Nanobody substitutions against the serine/threonine-protein kinase BtrW

The target, BtrW from Alcaligenaceae: MPPQPDTLDLVPDQNAVAAALQWLEGIAERDAWPPKLGFGLSLSLDEALTNIVDYAFDDPATAGTPPAVTLHCRQDGTGIALEIVDNGRPHDPTKTPPPVLAASLDEAEIGGHGLRLMRHYLDELRYARSGGRNRLTLVARAG

The starting nanobody: QVQLQESGGGLVQPGGSLRLSCAASGTSFRNHFVGWYRQAPGKERELVASIFFGGYKLYAESVEGRFTISRDNVKNTLYLQMNSLKPEDTAMYYCRDHYGGSWGQGTQVTVSS

The two are predicted to dock like this:
Amino acid sequence: MPPQPDTLDLVPDQNAVAAALQWLEGIAERDAWPPKLGFGLSLSLDEALTNIVDYAFDDPATAGTPPAVTLHCRQDGTGIALEIVDNGRPHDPTKTPPPVLAASLDEAEIGGHGLRLMRHYLDELRYARSGGRNRLTLVARAG
Amino acid sequence: QVQLQESGGGLVQPGGSLRLSCAASGTSFRNHFVGWYRQAPGKERELVASIFFGGYKLYAESVEGRFTISRDNVKNTLYLQMNSLKPEDTAMYYCRDHYGGSWGQGTQVTVSS
């Protein structure tokens, strides 16, 4: 397997989630993560980054800034931390589901349901806003 | 783009069996992170079963031992064999290709006397 860098810069387009998941898979394979830990981080990255791609840049207030996302993966004690940084509108996914266009309320709840999936598989989920950027940290620990 | 079509749902008595299928078109499921999810009315969508990279299979605790996920790379189809069905398995079942970012439209499973 070719080496995978611990940081990935993305344009938040329709290919971003797939690229991010393949990048994370490369790190998981390189570092021989326990499968459940890799699964939890990958599921959580899918949910979090999909929300960013779909909703973080739909506000006219952000229209003058090129959209960007940076992912950083690091060891955090006995676990792995994945940090997702975007320059979109302020949005704390730990507290508010994203706005959606849907035919019914049942179809509109993807973001809020994604939070519960993430909390089920993660040991920590943290959010901060500073310097015009959202910073979401996902932590999963072995054992 | 991957397009997904679920099928195989229906009405079944408790203790019965169904096999769900999710046919993919466009690009291959091969080696993709894929899974089955379900949502009952008034409840949150939940993971049922998944095939993660390296072929690792994961099942929700409530279905372990009763459900089996599998993939046929020739037919480009994801399966969920559901045995010993219970009324609490009643839900709309969705397949997902996480690498493609796609959901299917769902197939209804109803388990009732």

The site was largely helical. It included the target's hydrophobic Leu21, Phe39 and Leu43, polar Ser42, and acidic Glu25 and Asp46. Residues are numbered sequentially along each chain, not by an antibody scheme. All structures and binding effects here were computed, and none was measured. Each design was compared with the template, meaning the best binder up to that point.

1. The first design changed the binder's lysine 57 to threonine in CDR2 and glycine 101 to arginine in CDR3. Neither original residue touched the target steadily. Predicted affinity stood above that of the start, and this became the template. Thr57 made no steady contact, while Arg101 lay against target Val17 and formed a salt bridge with target Asp54. That added reach probably helped, although the substitutions were not separated.

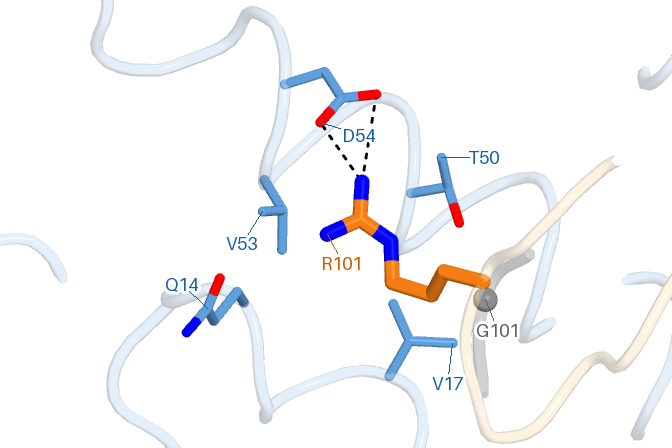
Glycine 101 to arginine, with the old residue gray, the new one orange, and target residues including Val17 and Asp54 blue. Only one of the repeated predictions is pictured each time, with dashes for its possible hydrogen bonds; some don't hold up in repeat predictions, and the text doesn't count them.

2. Two CDR2 substitutions followed, phenylalanine 53 to methionine and leucine 58 to tyrosine. Phe53 had touched target Glu25 and Ala28, and Leu58 target Phe39 and Tyr121. Modelled affinity was roughly preserved, and the template stayed. Met53 met target Glu25 and Glu29, and Tyr58 kept the leucine's partners, suggesting an exchange of comparable packing.

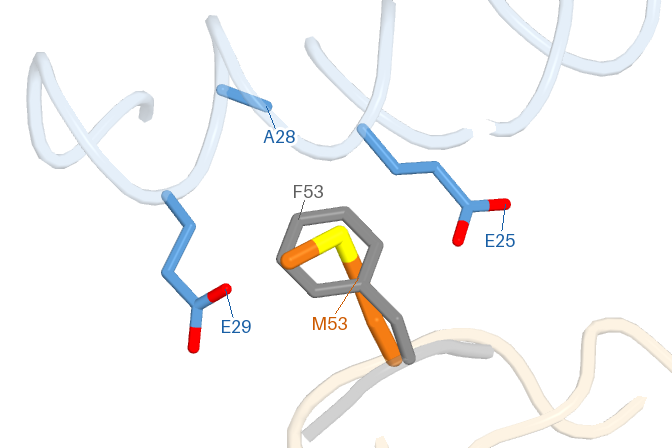
Phenylalanine 53 to methionine beside target Glu25, Ala28 and Glu29.

3. In CDR1, phenylalanine 33 to leucine replaced a ring resting on target Phe39, Ser42 and Leu43. The substitution was predicted to impair binding severely and was dropped. Leu33 touched the same residues, so the contacts alone did not explain the loss. A broad ring may have filled this patch better.

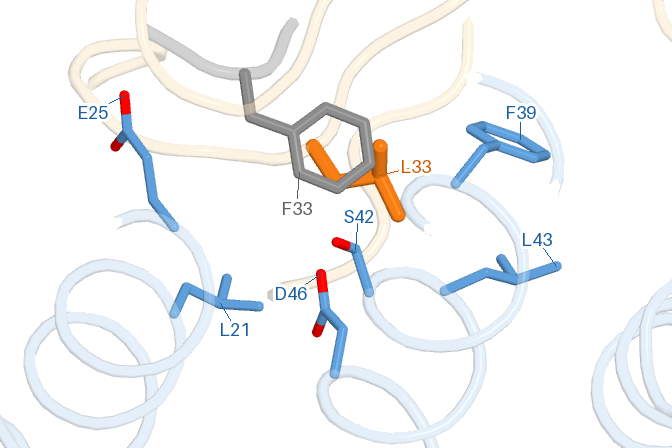
Phenylalanine 33 to leucine near target Phe39, Ser42 and Leu43.

4. Phenylalanine 52 to tyrosine added a hydroxyl to a CDR2 ring lying against target Gly38, Phe39 and Ser42. The computed grip was tighter than before, and this design became the template. Tyr52 kept that packing and hydrogen-bonded to target Ser42 and the Gly38 backbone. Glycine leaves its backbone accessible, which likely suited the hydroxyl.

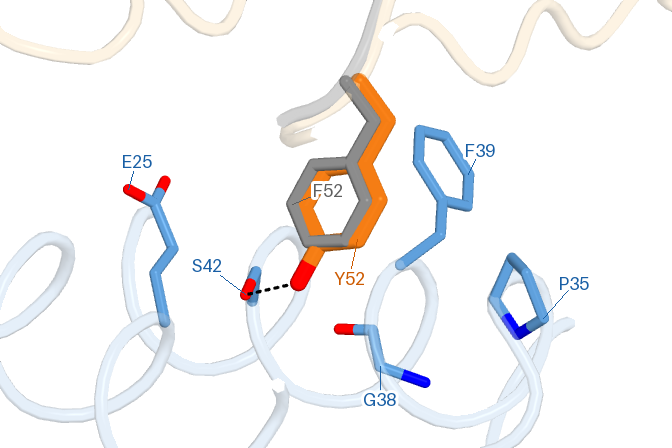
Phenylalanine 52 to tyrosine at target Gly38, Phe39 and Ser42.

5. Tyrosine 52 to leucine replaced the binder residue that packed and hydrogen-bonded at target Gly38 and Ser42. The nanobody was predicted to bind worse, so tyrosine stayed. Leu52 touched only target Pro35 and Phe39. Losing both the ring and its hydrogen bonds was the likely cost.

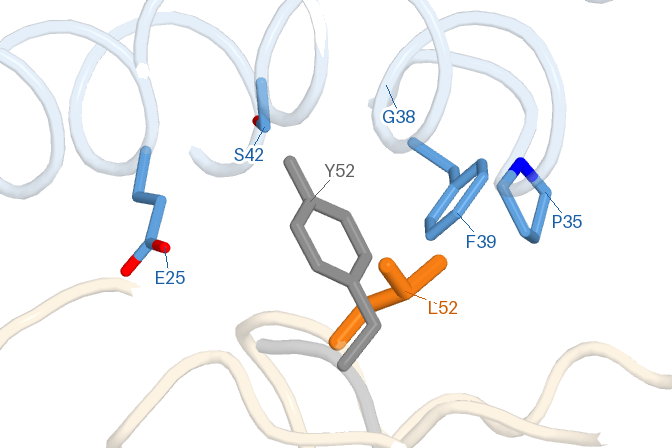
Tyrosine 52 to leucine among target Pro35, Gly38, Phe39 and Ser42.

6. This design combined tyrosine 52 to proline, at the same hydrogen-bonding position, with arginine 96 to histidine in CDR3. Arg96 had formed a salt bridge with target Asp46. Relative to the template, expected binding was far weaker, and neither substitution was kept. Pro52 touched only target Phe39, and the shorter, mostly neutral His96 just grazed Asp46. Either loss of polar contact could have contributed.

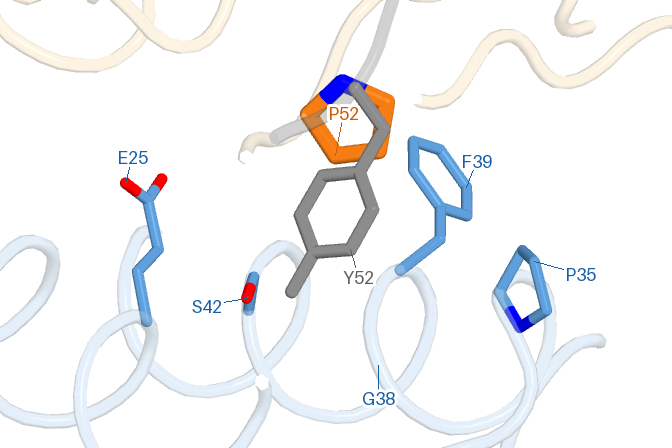
Tyrosine 52 to proline near target Gly38, Phe39 and Ser42.

7. Phenylalanine 33 to tyrosine was paired with tyrosine 99 to phenylalanine in CDR3. Phe33 had lain on target Phe39 and Ser42, while Tyr99 touched target Leu21 and hydrogen-bonded to Glu25. Predicted affinity stood far below that of the template, which was retained. No reliable pose emerged, so the new contacts were unknown. Burying one hydroxyl or removing the other might have been responsible.

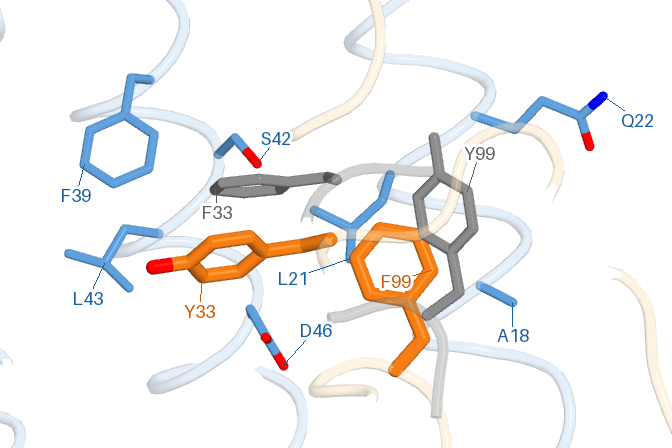
Tyrosine 99 to phenylalanine and phenylalanine 33 to tyrosine, with target Leu21, Gln22, Phe39 and Ser42.

8. Next came leucine 58 to proline and arginine 101 to isoleucine. Leu58 had touched target Phe39 and Tyr121, while Arg101 hydrogen-bonded to target Gln14 and paired with Asp54. Modelled affinity climbed, and this design became the template. Pro58 kept contact with Phe39, which binder Tyr56 now also reached, and Ile101 rested on Gln14. The salt bridge thus appeared dispensable. Better packing may have outweighed it, but neither substitution could be credited alone.

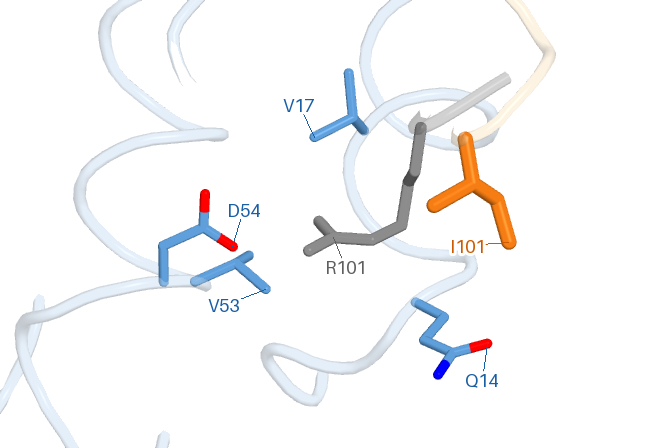
Arginine 101 to isoleucine near target Gln14, Val17 and Asp54.

9. Phenylalanine 33 to leucine returned, together with proline 58 to phenylalanine. Both original residues had touched target Phe39, and Phe33 also met Ser42 and Leu43. The pair was predicted to impair binding and was discarded. Leu33 lost target Leu43, while Phe58 spread over target Pro35, Lys36 and Phe39. Given design 3, the leucine was the likelier cause.

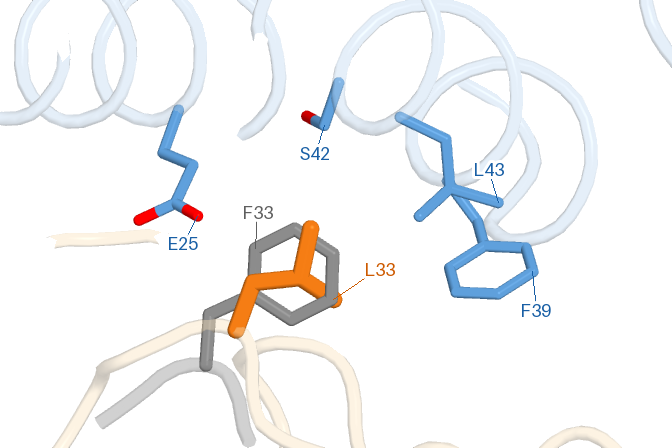
Phenylalanine 33 to leucine alongside target Phe39, Ser42 and Leu43.

10. Tyrosine 52 to phenylalanine removed the binder hydroxyl directed at target Gly38 and Ser42. The computed grip was looser than before, and tyrosine stayed. Phe52 packed against the same residues without hydrogen bonds. This mirrored design 4 and pointed to the hydroxyl as the source of the advantage.

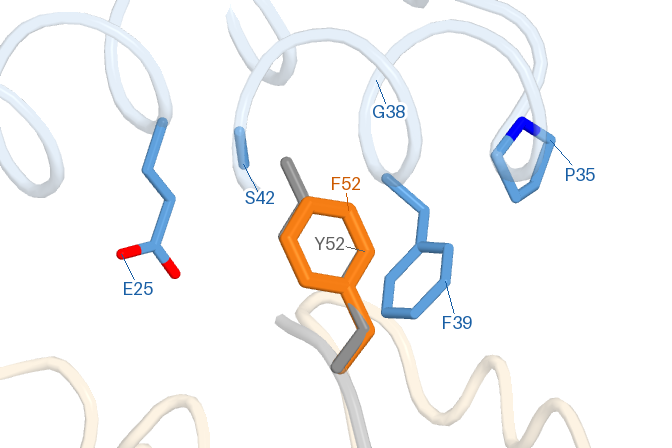
Tyrosine 52 to phenylalanine at target Gly38, Phe39 and Ser42.

11. Glycine 54 to serine in CDR2 accompanied proline 58 to phenylalanine. Gly54 had no steady partner, and Pro58 touched target Phe39. The nanobody was predicted to bind about the same, leaving the template unchanged. The pose shifted, with Ser54 brushing target Pro35 and Phe58 meeting target Phe39 and Tyr121. The rearranged contacts apparently brought no net benefit.

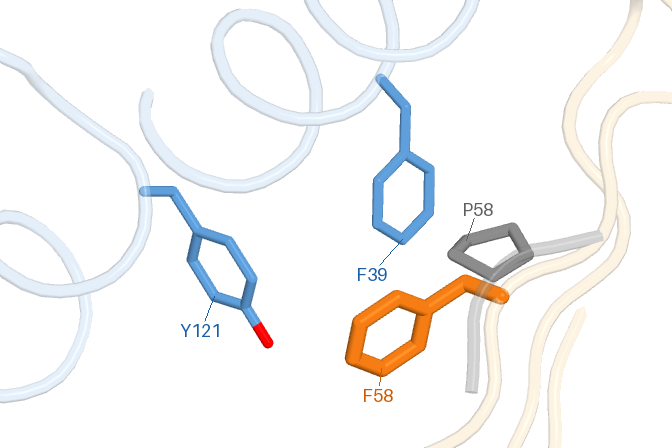
Proline 58 to phenylalanine beside target Phe39 and Tyr121.

12. This design made phenylalanine 53 to lysine and tyrosine 99 to asparagine. Phe53 had touched target Glu25 and Glu29, while Tyr99 covered target Leu21, Gln22 and Glu25, hydrogen-bonding to the last. Relative to the template, expected binding was weaker, and both were dropped. In a shifted pose, Lys53 formed a salt bridge with Glu25 and Asn99 hydrogen-bonded to it. These polar contacts seemingly could not replace the lost aromatic packing.

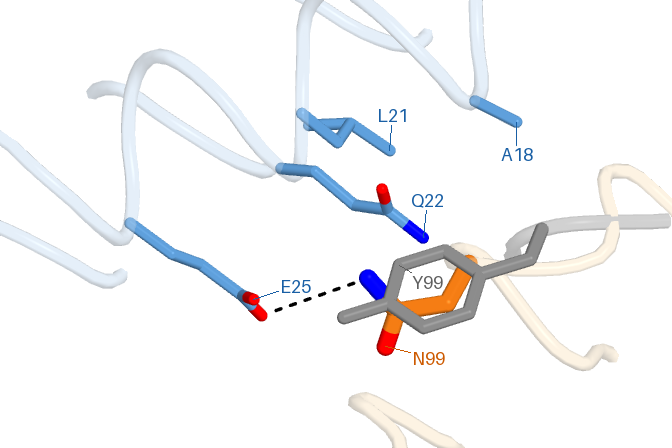
Tyrosine 99 to asparagine near target Leu21, Gln22 and Glu25.

13. In CDR2, tyrosine 56 to threonine was combined with proline 58 to asparagine. Tyr56 had spanned target Pro35, Lys36 and Phe39, and Pro58 also touched Phe39. Predicted affinity stood far below the template's, so neither was adopted. The complex could not be placed with confidence. Small polar side chains plausibly covered this patch poorly, though their separate effects were unknown.

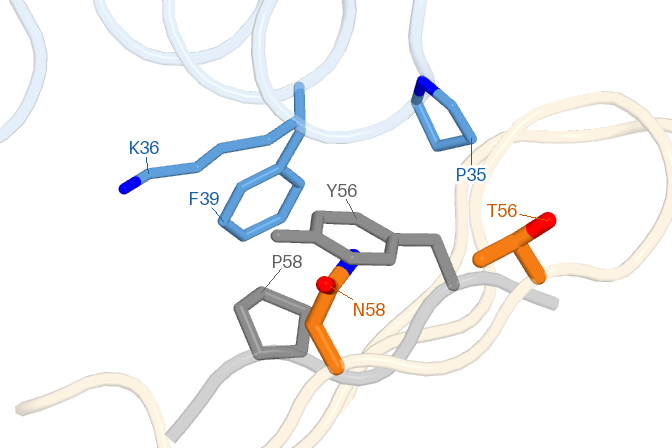
Tyrosine 56 to threonine and proline 58 to asparagine, with target Pro35, Lys36 and Phe39.

14. Proline 58 to phenylalanine was made alone, again replacing a contact with target Phe39. Modelled affinity was essentially preserved, and proline stayed. Phe58 reached target Pro35, Lys36 and Phe39, but binder Tyr56 lost the latter two. One ring seemed to take over from the other, and the neutral result further implicated Leu33 in design 9.

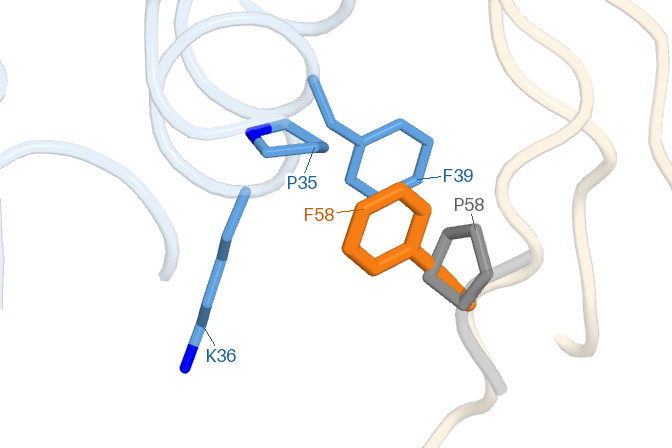
Proline 58 to phenylalanine against target Pro35, Lys36 and Phe39.

15. Tyrosine 99 to asparagine, on its own, replaced the ring lying across target Leu21, Gln22 and Glu25. It was predicted to impair binding and was not kept. Asn99 only skimmed target Ala18, and binder Phe53 and Ile101 also lost contacts. Asparagine was probably too small to cover this surface, which could also account for design 12.

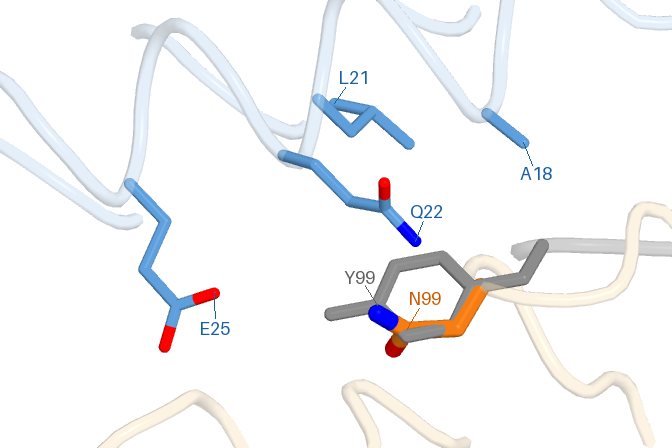
Tyrosine 99 to asparagine among target Ala18, Leu21, Gln22 and Glu25.

The best binder overall was design 8, carrying Tyr52, Thr57, Pro58 and Ile101. It was predicted to bind far better than the start, with a confidently modelled interface.

Its sequence: QVQLQESGGGLVQPGGSLRLSCAASGTSFRNHFVGWYRQAPGKERELVASIYFGGYTPYAESVEGRFTISRDNVKNTLYLQMNSLKPEDTAMYYCRDHYGISWGQGTQVTVSS

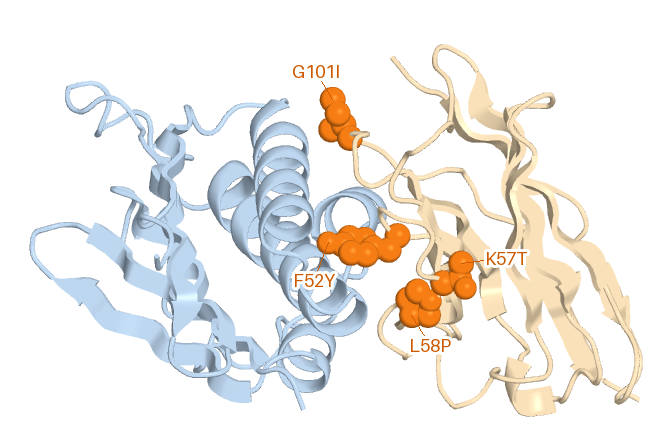
The whole final complex, with the target pale blue, the binder pale orange and side chains differing from the start as orange spheres.

For this target, the predictions favored aromatic packing around its Phe39, supported by well-placed hydrogen bonds. On the binder, they favored phenylalanine at 33 against target Phe39 and Leu43, tyrosine at 52 bonding to target Gly38 and Ser42, and tyrosine at 99 across target Leu21 and Glu25. Binder Tyr56 and the Arg96 salt bridge to target Asp46 also looked worth keeping, though both were changed only in pairs. Position 58 accepted proline or phenylalanine, and isoleucine served at 101 without a charge. The predictions argued against leucine at 33 or 52, removing the hydroxyl at 52, asparagine at 99, and small polar residues at 56 and 58 together.